YafQ is a bacterial mRNA interferase, a toxin that cleaves messenger RNA. The site of interest lay along its N-terminal strand and the neighboring helices, and the binder was a nanobody.

The target sequence was: MLIIQTTKQFEKDYKKIFKSGQKDMEKIKKIMTQLANSEQLEEKHRDHILIGNHIGRRECHIESDWLLIYRFIDEDKIRFERTGSHSELFS

The starting nanobody was: QVQLVESGGGLVQAGGSLRLSCAASGFLFDIYNMAWYRQAPGKEREWVAAINLGGYSTRYADSVKGRFTISRDNAKNTVYLQMNSLKPEDTAVYYCNVVIQRTRVTGNQYWGQGTQVTVSA

Structure prediction before any mutation:
């Protein structure tokens, strides 16, 4: 069970989505739980390493246009960095 | 302001049961792992149990395995510790704990005030 870190921006992203009322927050919590337990995600979540200037960062899909950006830190932590639509995260 | 408030402690005879509660506020409860610790008189605080944010992965100190169960209710922002088959050596103040660590800020552990559990022979 990994120690959970968050970025300030992740908490802002999370709160924005929660307050919108447009998304089922249980979906993202399930994925975060699996990742924090070092479980492999199902293929539909398209979990992969980001390349370029995102060294060490990973991306998975909560839904087709709802992304979770995260990374593993040392051997004992996971950091959740961003969540949102592709355009919000990569514009 | 992170706040953790324990309740449910008391005096119980050996072999009895108690259920502790920890009400949490001031943070995004749903996305953090939670833990229980205890401190007996004259001893250092020791870890007892932990539960992940999803509520399905739990870990226990060897001394309490099979007797204690940690659970959480994210709708009530509450963590529980069900303590069965209590022994005199379980006598301690029990503390709820969360680690809320943000990048580029010193990581913090947060503690409640504790609730006393006393198990008589």
């Amino acid at each position: 069970m990994l120690i959970i870190q968050t970025t300030k921006q992740f908490e802002k992203d999370y709160k924005k989505i929660f307050k919108s009322g447009q998304k089922d927050m249980e979906k993202i919590k399930k994925i975060m739980t699996q990742l924090a337990n070092s479980e492999q995600l199902e293929e539909k979540h398209r979990d992969h390493i980001l390349i370029g200037n995102h060294i060490g960062r990973r991306e998975c899909h909560i839904e087709s246009d709802w992304l979770l950006i995260y990374r593993f830190i040392d051997e004992d932590k996971i950091r959740f960095e961003r969540t949102g639509s592709h355009s919000e995260l990569f514009s | 302001q992170v706040q953790l408030v324990e309740s449910g402690g008391g005096l119980v005879q050996a072999g009895g049961s108690l259920r502790l509660s920890c009400a949490a506020s001031g943070f995004l409860f749903d996305i953090y792992n939670m833990a229980w610790y205890r401190q007996a008189p004259g001893k250092e605080r020791e870890w007892v149990a932990a539960i992940n944010l999803g509520g399905y992965s739990t870990r226990y100190a060897d001394s309490v395995k099979g007797r204690f169960t940690i659970s959480r209710d994210n709708a009530k922002n509450t963590v529980y510790l069900q303590m069965n088959s209590l022994k005199p050596e379980d006598t301690a103040v029990y503390y709820c704990n969360v680690v809320i660590q943000r990048t580029r800020v010193t990581g913090n552990q947060y503690w409640g005030q504790g609730t006393q559990v006393t198990v008589s022979a």

Numbering ran sequentially along each chain, without an antibody numbering scheme. Every structure and outcome here came from computer prediction, and none was confirmed by experiment.

The first mutant paired D30E in the binder's CDR1 with S57R in CDR2. D30 formed a salt bridge with the target's K29, while S57 only grazed M1 and N37. The pair likely favored complex formation, by a large margin, and became the running best. E30 kept the bridge and added a hydrogen bond to Y14, while R57 lay against T33 and N37 and formed a salt bridge with E39. Longer side chains plausibly reached new partners, though neither mutation could claim the gain alone.

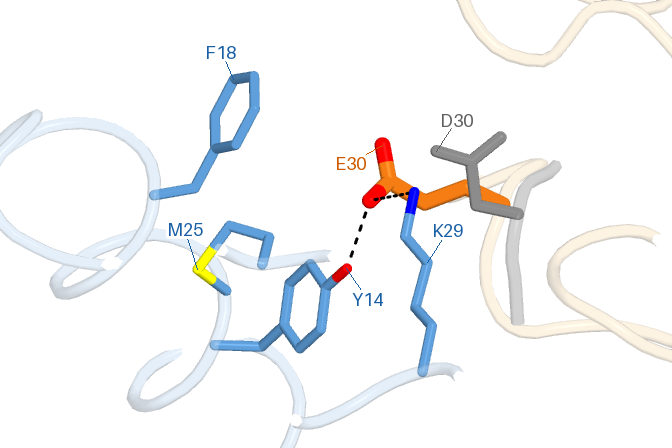
D30E is shown with target Y14, F18, M25 and K29, the old side chain in gray, the new one in orange and the target residues in blue. Here and below, any dashes link polar atoms that lie close in one sampled model; the text goes by what most predictions agree on, which may be fewer bonds.

Next came N33W in CDR1, where the asparagine rested on the target's M1 and hydrogen-bonded to the backbone of L2. All told, the variant was predicted to bind far more weakly. No reliable pose emerged, perhaps because tryptophan was too bulky beside the target's N-terminus.

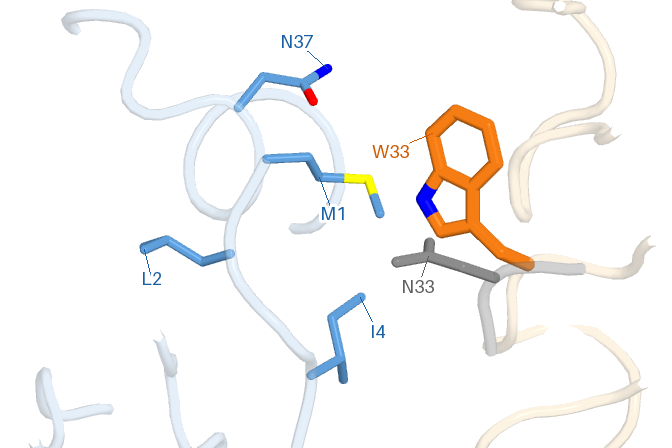
N33W is shown with target M1, L2, I4 and N37.

I31Y altered a CDR1 isoleucine nestled against the target's helical residues F10, E11, Y14 and M32. Introducing it sharply lowered the predicted affinity. The complex could not be modelled with confidence, suggesting that this largely hydrophobic patch suited isoleucine's shape better than a hydroxyl-tipped ring.

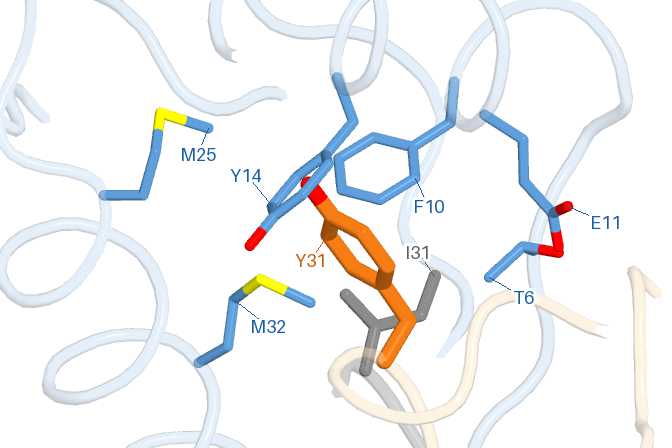
I31Y, laid onto the earlier design's pose, is shown with target T6, F10, E11, Y14, M25 and M32.

I31L revisited that position, together with L53F in CDR2, where leucine contacted the target's I4, K29 and M32. The change seemed to hurt predicted binding badly, leaving no dependable pose. Both residues stayed hydrophobic, so shape may have mattered, but the blame could not be divided.

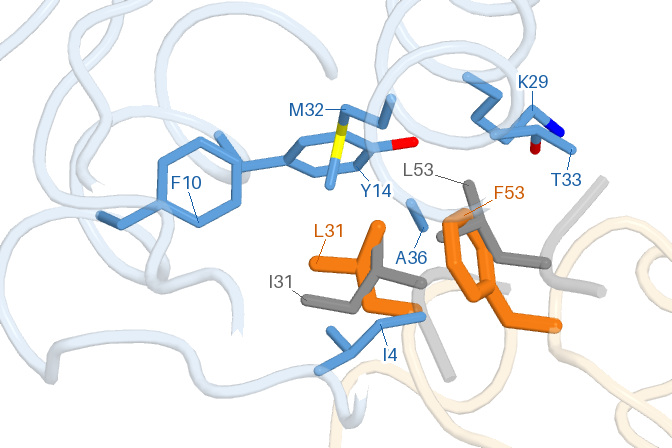
I31L and L53F are shown with target I4, F10, Y14, K29, M32, T33 and A36.

Y32R in CDR1 came with V105T in CDR3. Y32 lay on the target's I4 and hydrogen-bonded to T6 and E11, whereas V105 had no lasting contact. When these entered the running best, predicted binding improved, and both were kept. R32 retained the bond to T6, added one to the I4 backbone and formed a salt bridge with E11. T105 stayed clear of the target, making arginine's charge and hydrogen bonding the likelier, though unproven, explanation.

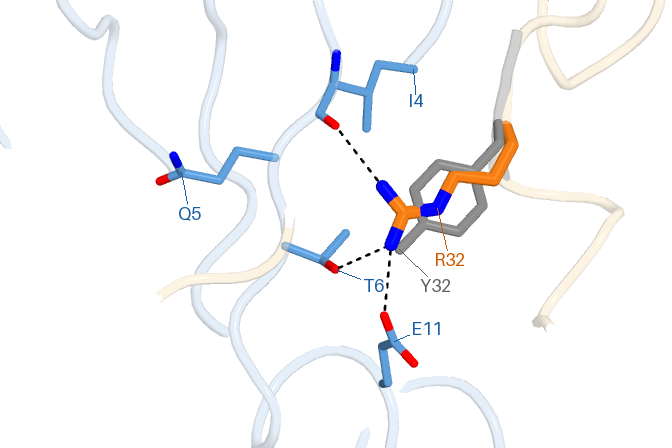
Y32R is shown with target I4, Q5, T6 and E11.

R32M replaced that arginine, with its links to I4, T6 and E11, while V99I changed a CDR3 residue that brushed the target's I3. For the modelled complex, this was a strongly affinity-reducing change. M32 of the binder only skimmed E11, and I99 made no stable contact. Losing the polar network probably accounted for much of the drop.

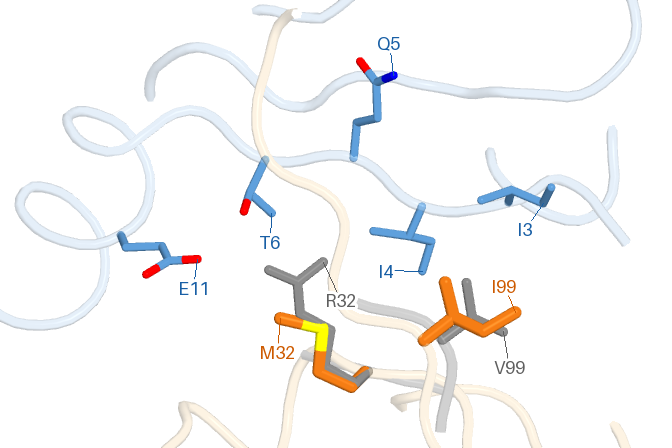
R32M and V99I are shown with target I3, I4, Q5, T6 and E11.

N33F changed an asparagine that by then sat only loosely against the target's M1, L2 and I4. It likely disfavored complex formation, and heavily. F33 settled on M1 and I4, but the binder's R32, N52 and Q101 lost hydrogen bonds to I4, N37 and Q5, respectively. The ring apparently gained packing at its neighbors' expense.

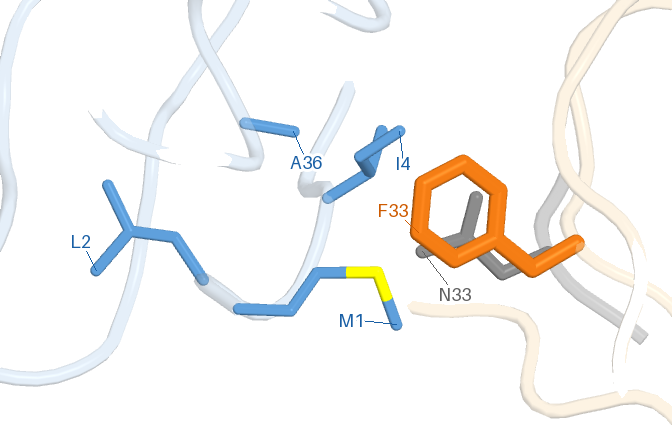
N33F is shown with target M1, L2, I4 and A36.

L28I and R32K were both in CDR1, where L28 leaned on the target's Y14 and K15, and R32 engaged I4, T6 and E11. Overall, the variant was expected to bind much more weakly, and its pose was uncertain. Lysine kept the charge but may have lacked arginine's spread of hydrogen-bond donors, although L28I could also have been responsible.

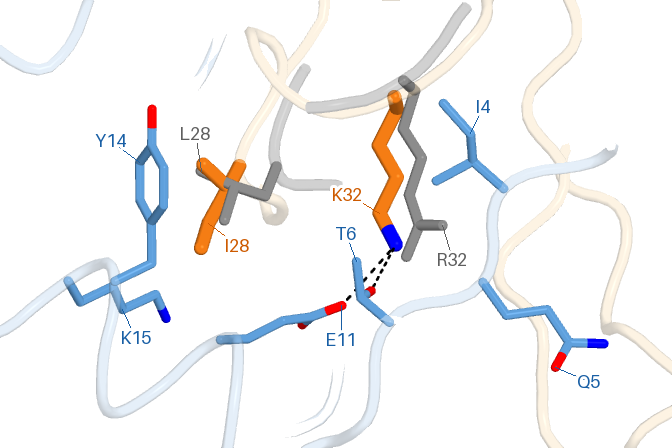
L28I and R32K are shown with target I4, Q5, T6, E11, Y14 and K15.

Another mutant combined L28N with I31L. Both original residues touched the target's Y14, with L28 also reaching K15 and I31 reaching M32. Introducing the pair greatly lowered the computed affinity. N28 hardly met Y14, and L31 lay on F10 and Y14 but no longer on M32. Poorer hydrophobic cover of the helices was a plausible cause.

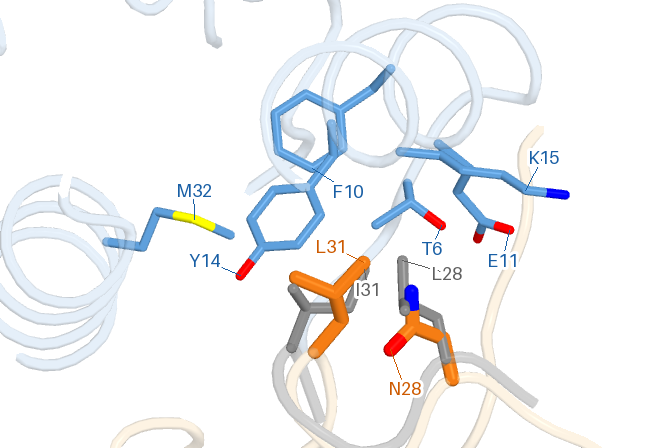
I31L and L28N are shown with target T6, F10, E11, Y14, K15 and M32.

I31W was tried with N52L in CDR2. I31 rested on the target's Y14 and M32, while N52 touched M1 and T33 and hydrogen-bonded to N37. The change seemed to hurt severely in the prediction, which gave no trustworthy pose. Crowding at position 31 would fit the tyrosine result, but leucine's part was unknown.

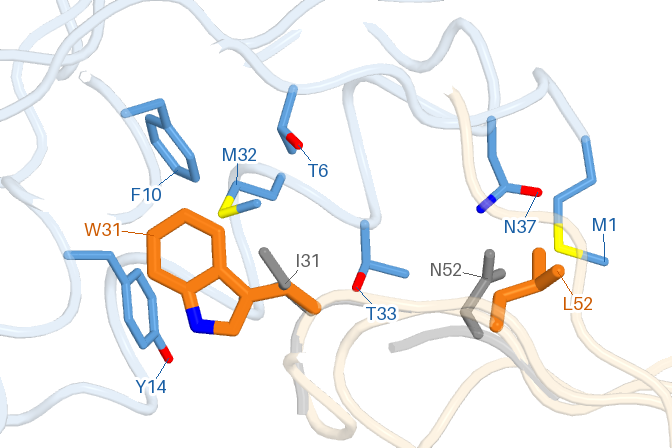
I31W and N52L, laid onto the earlier design's pose, are shown with target M1, T6, F10, Y14, M32, T33 and N37.

E30W replaced the glutamate that engaged the target's Y14 and K29, and R59L replaced a CDR2 arginine that grazed M1. With these in the running best, predicted binding declined steeply. W30 still hydrogen-bonded to Y14 and reached M32, but the salt bridge was gone and L59 had no consistent contact. The binder shifted, and I31 lost both Y14 and M32, so tryptophan may have displaced its neighbor.

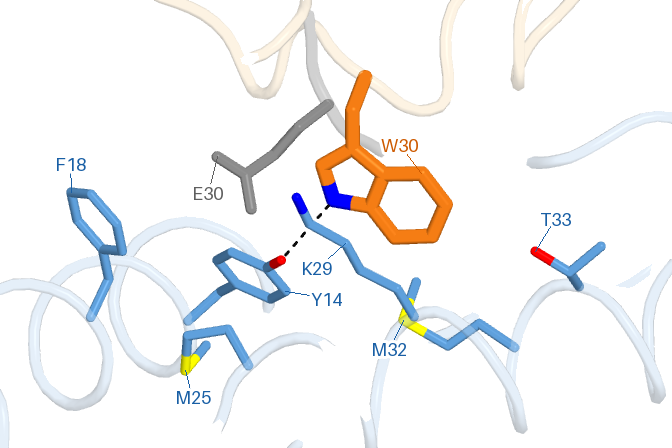
E30W is shown with target Y14, F18, M25, K29, M32 and T33.

N33G came with Q101F in CDR3. N33 lightly touched the target's N-terminus, while Q101 lay against Q5 and K77, hydrogen-bonded to Q5 and paired backbone to backbone with T6. This was predicted to be a strongly affinity-reducing combination. Without a credible pose, either a looser CDR1 or a ring crowding the target's strand could have explained it.

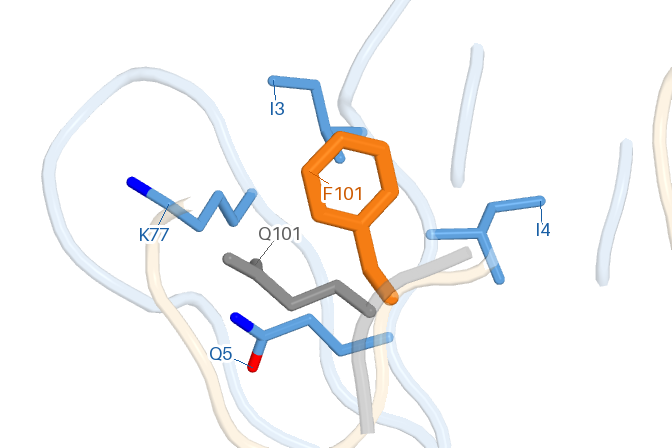
Q101F is shown with target I3, I4, Q5 and K77.

Q101S then changed that same glutamine, beside Q5, T6 and K77, on its own. It likely favored complex formation and became the running best. Serine gave up K77 but kept the bonds to Q5 and T6, while the binder's N33 regained its bond to the L2 backbone and A50 met M1. A smaller polar residue may have let the strand settle more comfortably.

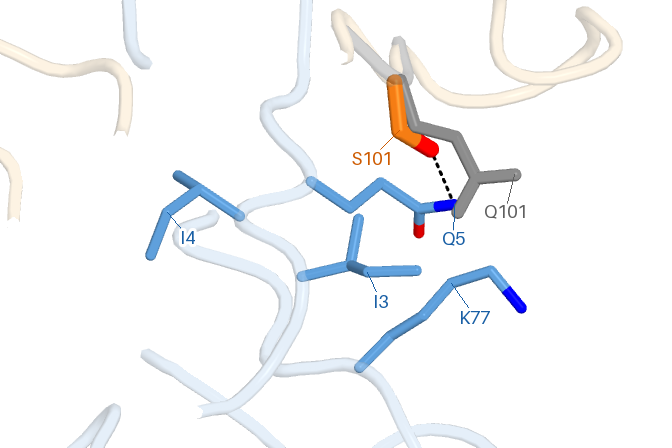
Q101S is shown with target I3, I4, Q5 and K77.

N52G removed the side chain that touched the target's M1, T33 and N37, and Q109R changed a CDR3 residue with no regular contact. All told, the variant was predicted to bind more strongly, and both mutations were carried forward. G52 only brushed M1, R109 stayed off the target, and the binder's A50 lost M1. The contacts did not explain this gain.

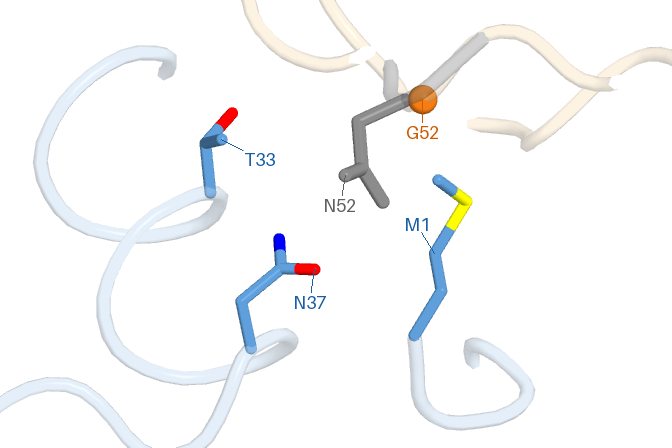
N52G is shown with target M1, T33 and N37.

N33F and L53F were next combined. N33 contacted the target's M1 and the L2 backbone, while L53 lay among I4, K29 and M32, its backbone bonded to T33. Introducing them lowered the expected affinity by a wide margin. Both rings found packing partners, but hydrogen bonds to L2, T33 and the I4 backbone disappeared. Since N33F had been costly alone, the effect of L53F stayed unclear.

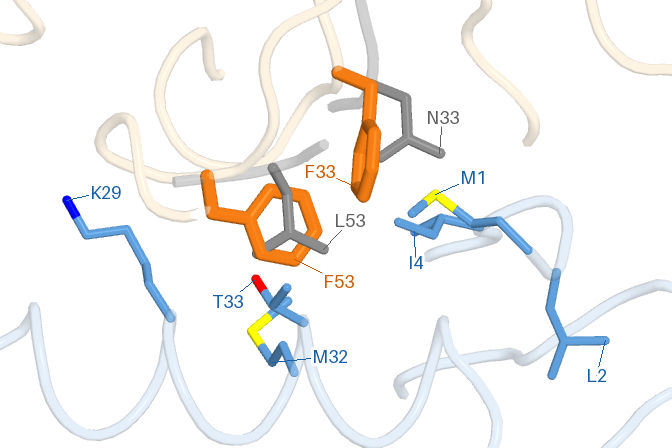
L53F and N33F are shown with target M1, L2, I4, K29, M32 and T33.

E30I and R32T replaced the CDR1 residues that formed salt bridges with the target's K29 and E11, respectively. The change seemed to hurt modelled binding greatly, and no convincing pose was found. These short, uncharged side chains presumably could not replace either bridge.

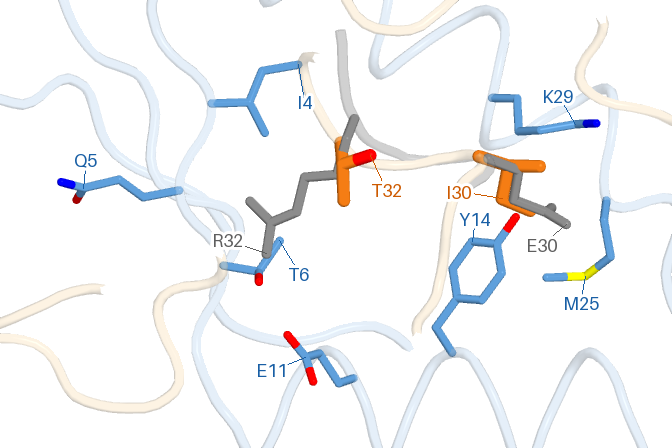
E30I and R32T are shown with target I4, Q5, T6, E11, Y14, M25 and K29.

G52N and R57S restored two starting residues in CDR2, where G52 grazed the target's M1 and R57 touched T33 and bridged to E39. When they entered the running best, predicted binding declined. N52 recovered its contacts with M1, T33 and N37, but S57 only skimmed T33 and N37. The lost salt bridge was a likely cost, though the return of asparagine may have contributed.

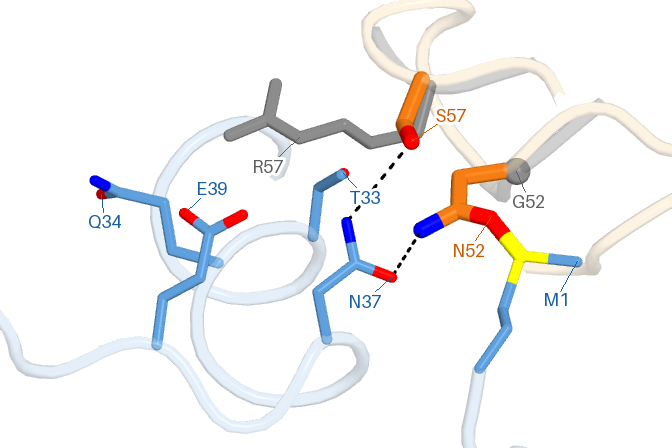
R57S and G52N are shown with target M1, T33, Q34, N37 and E39.

I31F was paired with I51S in CDR2. I31 sat on the target's Y14 and M32, while I51 scarcely touched M1. For the predicted complex, this was a strongly affinity-reducing change, with no well-defined pose. Another ring at position 31 may have fitted poorly, or serine may have unsettled the nanobody's own packing.

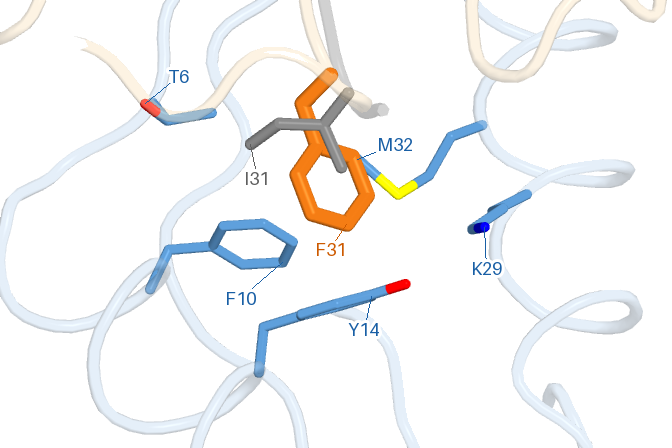
I31F is shown with target T6, F10, Y14, K29 and M32.

The best design overall carried D30E, Y32R, N52G, S57R, Q101S, V105T and Q109R. It had a confidently modelled interface and was predicted to bind far better than the starting nanobody.

Its sequence was: QVQLVESGGGLVQAGGSLRLSCAASGFLFEIRNMAWYRQAPGKEREWVAAIGLGGYRTRYADSVKGRFTISRDNAKNTVYLQMNSLKPEDTAVYYCNVVISRTRTTGNRYWGQGTQVTVSA

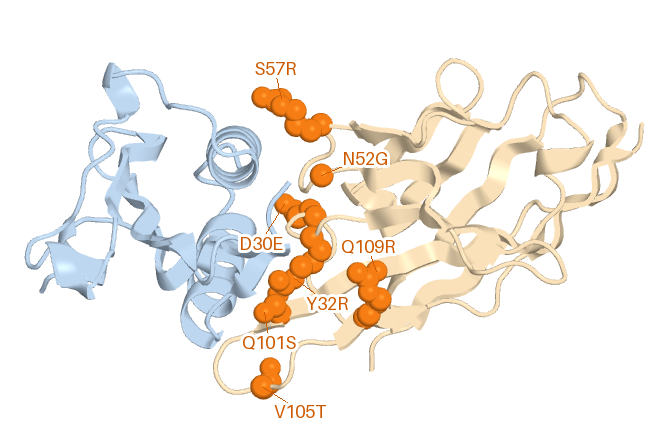
The whole final complex is shown with the target in pale blue, the binder in pale orange and the side chains that differ from the start as orange spheres.

For this target, the predictions favored a hydrophobic center bordered by complementary charges. The binder's L28, I31 and L53 together covered the target's Y14, M32 and I4, with Y56 lying along K29, K30 and T33. Around them, the preferred designs placed glutamate at 30 against K29 and Y14, arginine at 32 against E11 and the strand, and arginine at 57 against E39. R102 also paired with E11.

Along the target's N-terminal stretch, the predictions favored modest polar residues: asparagine at 33 and serine at 101, with the backbones of 101 and 103 bonded to T6. The case for G52, T105 and R109 was less clear, since none was tested alone. The predictions argued most directly against large rings at 31 and 33, and every mutant that replaced I31 or gave up a salt bridge at 30, 32 or 57 fared worse, although most of those carried a second mutation.